The target is the PTS lactose/cellobiose transporter subunit IIA from Collinsella.

Target sequence: MTDEEVVMNLIVPAGTAKSAAIESIAAARKHDFERAEQLLAKADAAIVDAHEHQSESIRAVLNGEEDSGVSLIMVHGQDHLMNAITTIDLARQIVGLLHELSE

Starting binder: SDDDDDDDDDEEKLELFESLLESMAEFADRAEEEGFASSDEVRQKIRRYVSKIIKLIKKGVPGAEEVLKKEIKKTKGELAKLILEAFLSIISV

The predicted pose of the binder on its target:
Amino acid sequence: MTDEEVVMNLIVPAGTAKSAAIESIAAARKHDFERAEQLLAKADAAIVDAHEHQSESIRAVLNGEEDSGVSLIMVHGQDHLMNAITTIDLARQIVGLLHELSE
Amino acid sequence: SDDDDDDDDDEEKLELFESLLESMAEFADRAEEEGFASSDEVRQKIRRYVSKIIKLIKKGVPGAEEVLKKEIKKTKGELAKLILEAFLSIISV
Repeated sequence: MTDEEVVMNLIVPAGTAKSAAIESIAAARKHDFERAEQLLAKADAAIVDAHEHQSESIRAVLNGEEDSGVSLIMVHGQDHLMNAITTIDLARQIVGLLHELSE
Repeated sequence: SDDDDDDDDDEEKLELFESLLESMAEFADRAEEEGFASSDEVRQKIRRYVSKIIKLIKKGVPGAEEVLKKEIKKTKGELAKLILEAFLSIISV
């Protein structure tokens, strides 16, 4: 992946996912659980696309189609992707708890 | 002698770099606040900023790292901050 591709295919989706997950908590605090679930779904979708791009890059290296080096920006992108996944998981638990408490 | 104007060109590149960072960050923050961060139109505009900013980083703009760190500190939105931090990683390589 080029530096631009890492930013657009890993970093931007990770930021979008984190933003949507945080907003899902805000929506749940306002008792808008339908919107909270929509936001969590958007966050999940953004992460799936980022994972596919990373898997394709790894397969290309393993197949000898690209150089085998791991760039520092790809490591940074992977860190943010994992952070976004953790943020989504925690946000889902918080939304679920807020929903339970509202009933 | 070659007492030239390289400093003026570097200063112009640094001012352009800072302007692009500020514009991209403001756009991304607004898109995030208004709920448009996932739209194709927002992503295309962010990509255009990203392309220009990476080109300047690759040319080697003296002072770019300090300007970038300043922009990161004043940026509050998650999307813009992550993009700016990615640029810092590119400069470090």

None of these binders was made or assayed; all structures and outcomes are computed predictions.

## Variant 1

Ala37Gly/Ile54Arg/Leu79Tyr/Ala86Leu was predicted to be very harmful relative to the starting design, which remained the incumbent. The binder's Ile54 had rested on target Asp3 and Glu4, Leu79 on target Val12 and Gly15, and Ala86 on target Ile11, while Ala37 was peripheral. The variant could not be placed reliably. Enlarging three packed side chains together may have crowded the interface.

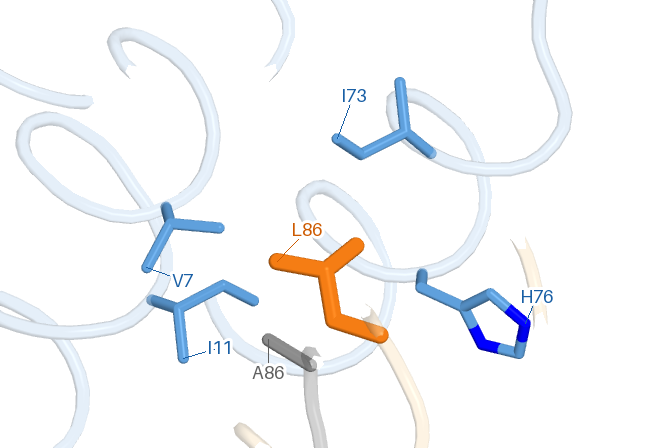
Ala86Leu, with the old side chain in gray, the new in orange, and target Val7, Ile11, Ile73 and His76 in blue. These views use one predicted model apiece and draw its polar contacts as dashes; the text counts only contacts that most of the models share.

## Variant 2

By the model, Ile46Val/Val50Thr/Ile54Lys/Leu82Lys was far less likely to bind. Binder positions 46, 50 and 54, along helix 2, had covered target Asp3, Glu4, Val7 and Met8, and Leu82 on helix 4 had met target Ala14 and His80. No convincing complex emerged, perhaps because so much nonpolar surface was trimmed or made polar.

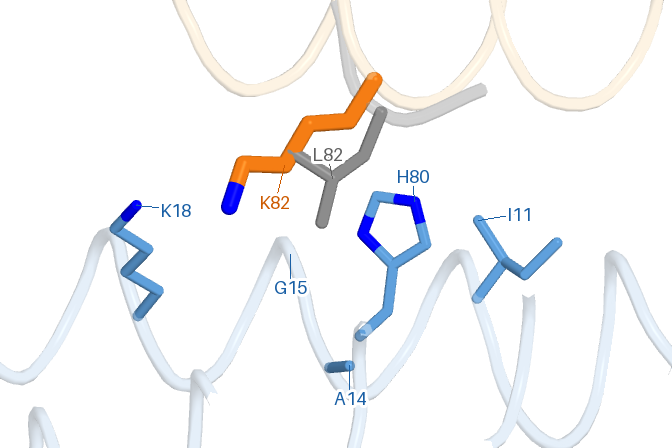
Leu82Lys near target Ala14, Lys18 and His80.

## Variant 3

Glu32Ile/Lys58Phe/Glu85Arg was predicted to be deleterious. The binder's Ile32 still lay against target Ser19 but could not hydrogen-bond to it, and Phe58 gave up the salt bridge to target Asp3. Arg85 found no lasting partner. The lost polar interactions are the likeliest cost.

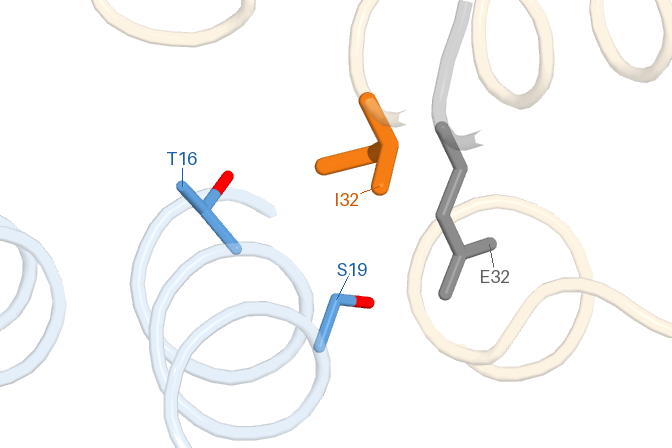
Glu32Ile beside target Thr16 and Ser19.

## Variant 4

The pair Ile54Lys/Leu79Arg made binding much less likely in the model. Both substitutions put a charge where the binder had used aliphatic packing, and no trustworthy pose remained. Lysine might seem suited to target Asp3 and Glu4, but target Val12 and Gly15 offer an arginine no countercharge. The two effects could not be separated.

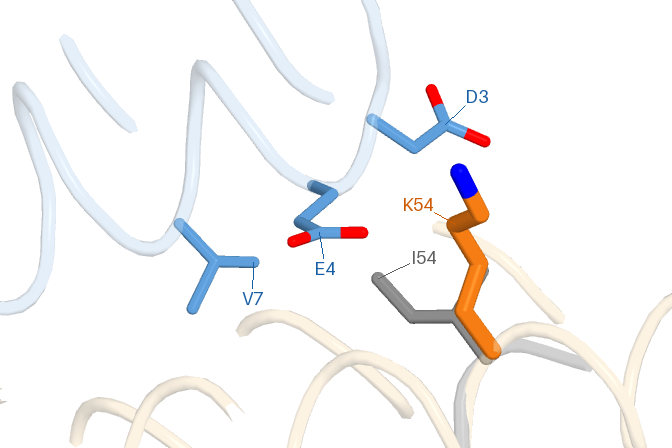
Ile54Lys, with the variant laid onto the earlier design's pose, near target Asp3, Glu4 and Val7.

## Variant 5

For Glu32Gln/Val50Ile/Leu79Ala/Ala86Gly, the prediction was strongly deleterious. The binding mode became uncertain. Shortening binder residues 79 and 86 would uncover target Val12 and Ile11, glycine tends to destabilize a helix, and Ile50 would need extra room against target Val7 and Met8. Any of these could have contributed.

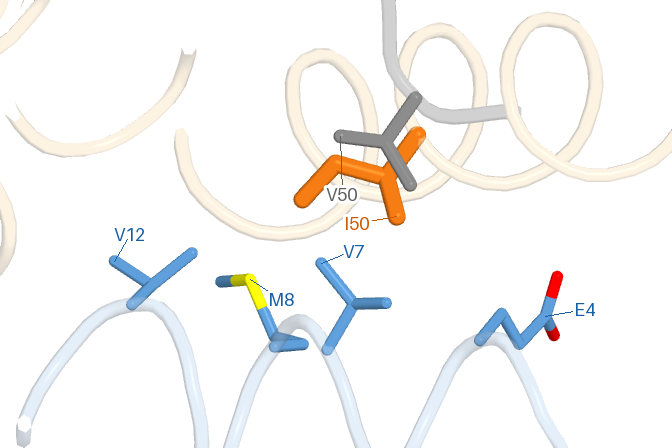
Val50Ile facing target Glu4, Val7, Met8 and Val12.

## Variant 6

Arg43Lys/Arg47Gly/Leu79Val/Leu82Asp was predicted to be neutral and was not kept. Without its two arginines, the binder lost packing and a backbone hydrogen bond at target Met8, plus a salt bridge to target Glu4. However, Asp82 formed a salt bridge with target Lys18 and a hydrogen bond with target His80, while Val79 settled against target Gly15 and Thr16. Gains on helix 4 plausibly offset losses on helix 2.

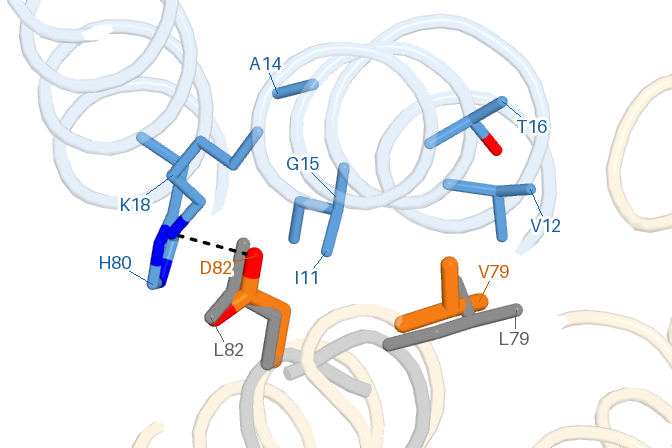
Leu82Asp and Leu79Val with target Gly15, Thr16, Lys18 and His80.

## Variant 7

With Glu32Asp/Arg47Tyr/Val93Ala, the design was less likely to bind, by the model. The binder's shorter Asp32 no longer held target Ser19, Tyr47 lay against target Glu4 without pairing with its charge, and Ala93 let go of target Leu72. Elsewhere, the bonds from binder Arg43 to the target's Met8 backbone and from binder Glu78 to target Lys18 disappeared, suggesting a wider loosening.

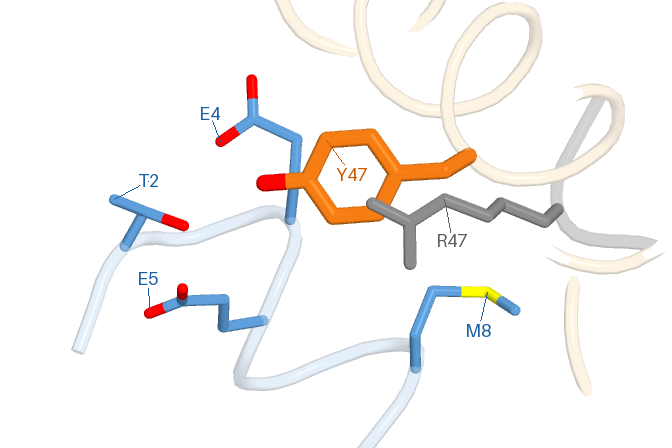
Arg47Tyr alongside target Glu4, Glu5 and Met8.

## Variant 8

Arg47Gln/Ile90Leu/Val93Gln was predicted to be beneficial and became the incumbent. The binder's Gln47 replaced the salt bridge to target Glu4 with a hydrogen bond and stayed against target Met8. Gln93 preserved the packing on target Leu72 and added a hydrogen bond to its backbone, which a valine side chain cannot make. Binder Ser89 also reached that leucine, while Leu90 kept target Asp3 but lost Ile73. Better anchoring of the binder's C-terminus may explain the gain.

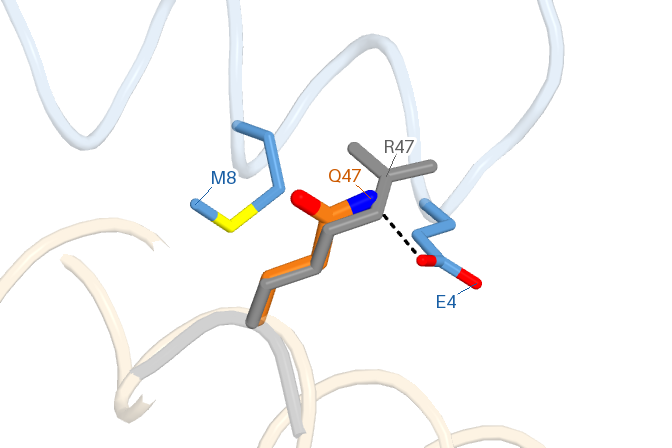
Arg47Gln next to target Glu4 and Met8.

## Variant 9

Against the new incumbent, Arg43Leu/Ser51Phe was predicted to be harmful. The binder's Arg43 had hydrogen-bonded to target Asn9 and the Met8 backbone, whereas leucine only grazed that methionine. Phe51 leaned on target Glu4, which lost its hydrogen bonds from both binder positions 51 and 47. Nonpolar contact apparently could not replace this polar network.

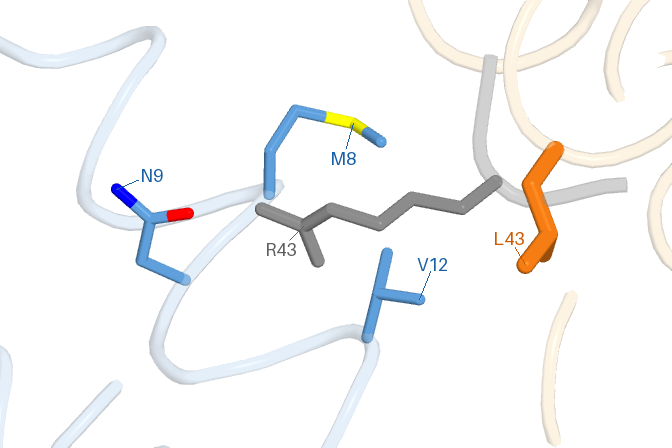
Arg43Leu near target Met8, Asn9 and Val12.

## Variant 10

Ser38Asp/Leu79Val/Leu82Asp/Ser89Val was more likely to bind, by the model, and all four substitutions were carried forward. The binder's Asp82 again engaged target Lys18 and His80, polar partners well suited to a carboxylate, and Val79 again sat on target Gly15 and Thr16. Val89 added target Ile73 to the Leu72 and His76 contacts made by serine, while Asp38 had no stable partner.

The same pair at 79 and 82 had appeared in the neutral variant 6. Here helix 2 kept its contacts and Val89 extended the nonpolar packing, either of which could account for the difference.

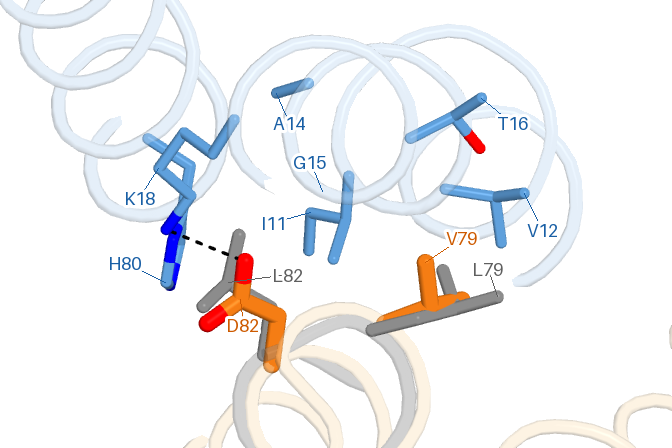
Leu82Asp and Leu79Val opposite target Gly15, Thr16, Lys18 and His80.

## Variant 11

Ile46Thr/Asp82Phe/Ala86Asn/Leu90Ala was predicted to be severely deleterious. There was no dependable pose to inspect. The binder's Phe82 could not have kept the salt bridge to target Lys18, and the other substitutions put smaller or more polar groups opposite target Met8, Ile11 and Ile73. The chemistry was probably mismatched in several places.

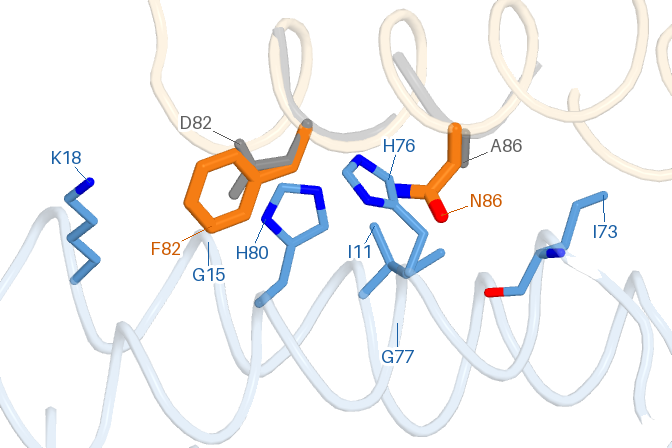
Asp82Phe and Ala86Asn among target Ile11, Lys18, His76 and His80.

## Variant 12

Modelled binding became far less likely with Val50Met/Glu78Leu/Val89Ser/Leu90Tyr. In the incumbent, Val50 had fitted against target Val7 and Met8, Glu78 against target Ser19 and Ile22, and Val89 and Leu90 around target Ile73. The variant had no well-defined placement. Extra bulk at binder positions 50 and 90, or reduced packing at 89, may be responsible, so Leu78 cannot be judged separately.

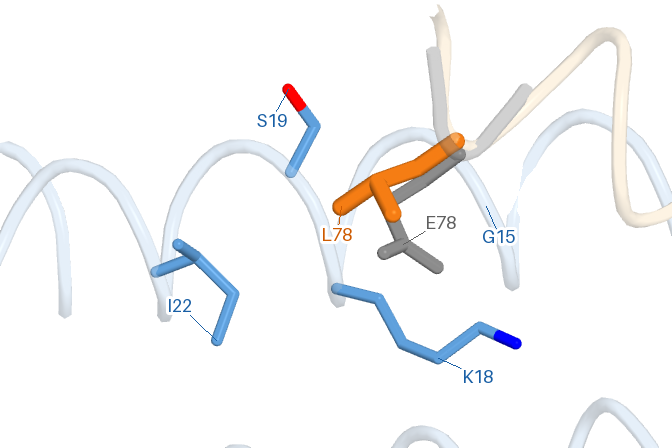
Glu78Leu beside target Gly15, Lys18, Ser19 and Ile22.

## Variant 13

The predicted effect of Phe36Tyr/Arg43Leu/Glu85Ile was harmful. As in variant 9, the binder's Leu43 forfeited the hydrogen bonds to target Met8 and Asn9, and Tyr36 and Ile85 made only glancing contacts. Binder Glu78 also came away from target Ser19 and Ile22, and Asp82 lost its salt bridge to target Lys18. The repeated result points toward a role for Arg43, although it was never changed alone.

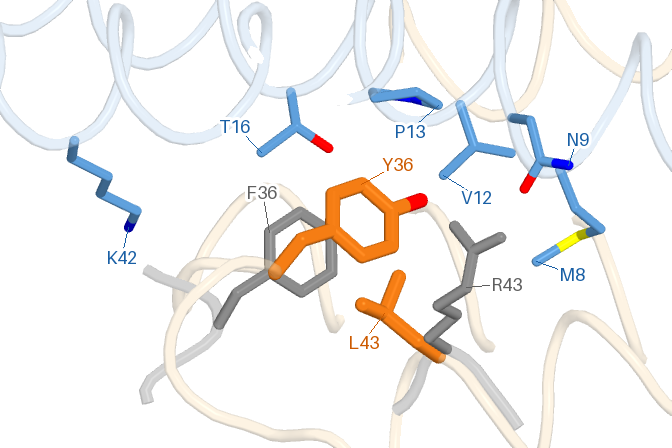
Arg43Leu and Phe36Tyr with target Met8, Asn9, Thr16 and Lys42.

## Variant 14

Glu32Asp/Phe36Ile/Ile54Gln/Val79Met left the design less likely to bind, by the model. The binder's Asp32 did hydrogen-bond to target Ser19 this time, Met79 lay on target Val12 and Gly15, and Ile36 stayed marginal. Gln54, though, only brushed target Asp3 and Glu4, and binder Lys58 lost its salt bridge to that aspartate. These losses may have outweighed a new bond from binder Gln93 to target Asp3.

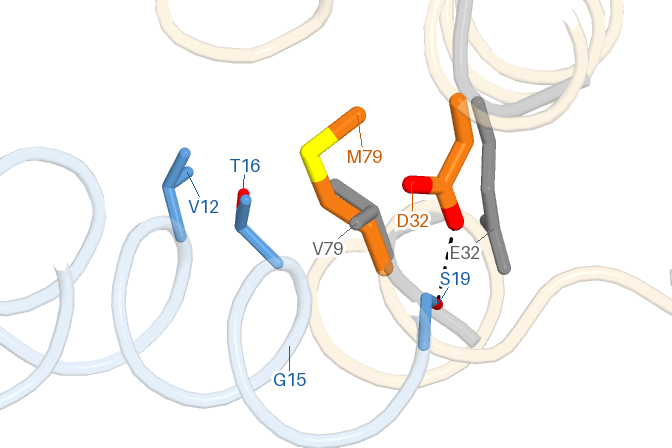
Val79Met and Glu32Asp near target Val12, Gly15, Thr16 and Ser19.

## Variant 15

Ile46Trp/Val79Thr was predicted to be highly deleterious. Where the binder's Ile46 had rested on target Met8, tryptophan engaged target Asn9 and Val12, and Thr79 also moved onto that valine. The whole binder shifted, with Arg43 releasing target Met8 and the Gly35 backbone losing its hydrogen bond to target Lys42. The indole was probably too large for the original fit.

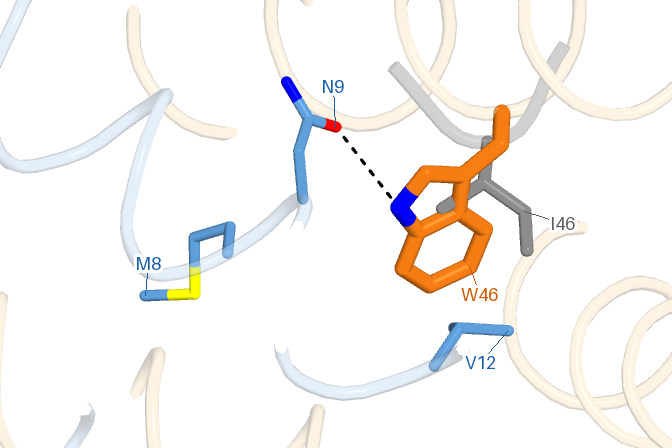
Ile46Trp, with the old binder laid onto the new pose, beside target Met8, Asn9 and Val12.

## Variant 16

Glu78Ile/Leu90Ile was predicted to be helpful and replaced the incumbent. The binder's Glu78 had touched target Ser19 and Ile22, whereas Ile78 lay across target Gly15, Lys18 and Ser19. With binder Asp82 already pairing with the lysine's charge, a nonpolar neighbor may better suit its aliphatic stem and the exposed surface at the glycine.

Restoring Ile90 preserved the contacts with target Asp3 and Ile73, and binder Gln93 gained a hydrogen bond to the former and packing on the latter. Either substitution could therefore have contributed.

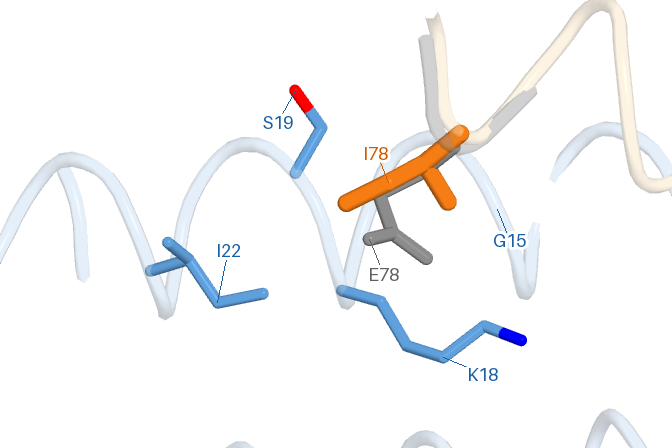
Glu78Ile against target Gly15, Lys18, Ser19 and Ile22.

## Variant 17

Asp38Ser/Gln47Arg/Ile78Glu/Val89Ser, all returns to starting residues, made the design far less likely to bind, by the model. The binder's Arg47 and Glu78 recovered their salt bridges to target Glu4 and Lys18. In exchange, Ile78's packing vanished, Ser89 lost target Leu72 and Ile73, and Ser38 lacked the salt bridge that Asp38 had by now formed with target Lys42. Binder Ser51 also stopped bonding to target Glu4. The recovered charge pairs seemingly counted for less than what they displaced.

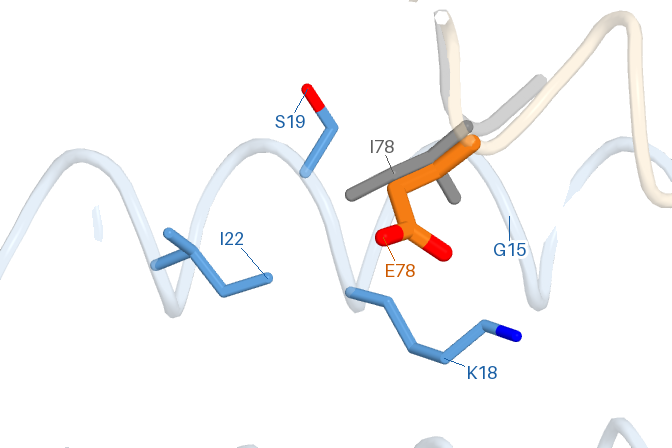
Ile78Glu facing target Gly15, Lys18, Ser19 and Ile22.

## Variant 18

A strongly harmful effect was predicted for Glu85His/Ala86Trp/Gln93Asn. The binder's Ala86 had sat on target Ile11, while tryptophan spread further, across target Asp3, Val6, Val7, Ile73 and His76. Yet binder Val50 lost target Met8, Val89 lost target Leu72, and the shorter Asn93 dropped the hydrogen bonds to target Asp3 and Ile73. His85 made no persistent contact. The large ring may have gained its own contacts by wedging others apart.

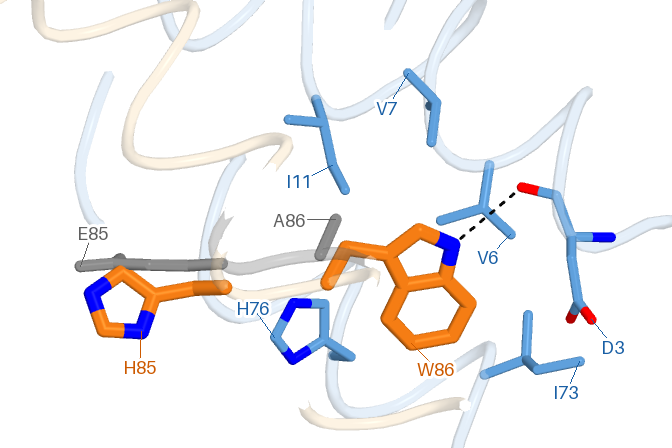
Ala86Trp and Glu85His with target Asp3, Val7, Ile11, Ile73 and His76.

## The overall best design

Variant 16 remained the incumbent and was, by the model, far more likely to bind than the starting design. It carried Ser38Asp/Arg47Gln/Glu78Ile/Leu79Val/Leu82Asp/Ser89Val/Val93Gln.

Final binder: SDDDDDDDDDEEKLELFESLLESMAEFADRAEEEGFADSDEVRQKIQRYVSKIIKLIKKGVPGAEEVLKKEIKKTKGIVAKDILEAFLVIISQ

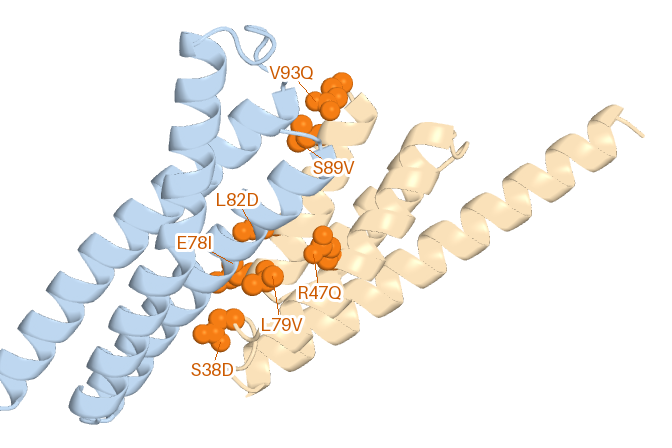
The final complex, with the target in pale blue, the binder in pale orange, and side chains that differ from the start as orange spheres.

## What this target wants from a binder

The predictions favor a core of modestly sized aliphatic side chains on two binder helices. On helix 2, Ile46, Val50 and Ile54 cover the target from Asp3 to Met8. On helix 4, Ile78, Val79, Ile83 and Ala86 follow the target helix from Ser19 back to Val7, while Val89 and Ile90 meet the patch around target Ile73.

Around that core, they favor polar groups with the reach to meet specific partners. The binder's Arg43 bonds to target Met8 and Asn9, Gln47 and Ser51 to target Glu4, and Lys58 and Gln93 to target Asp3. Its acidic Glu32, Asp38 and Asp82 pair with target Ser19, Lys42 and Lys18, respectively.

The predictions disfavor tryptophan at binder positions 46 and 86, charged or polar replacements for Ile54, and nonpolar replacements for the hydrogen-bonding residues at the rim. Because substitutions always came in groups, these preferences are inferences from combinations.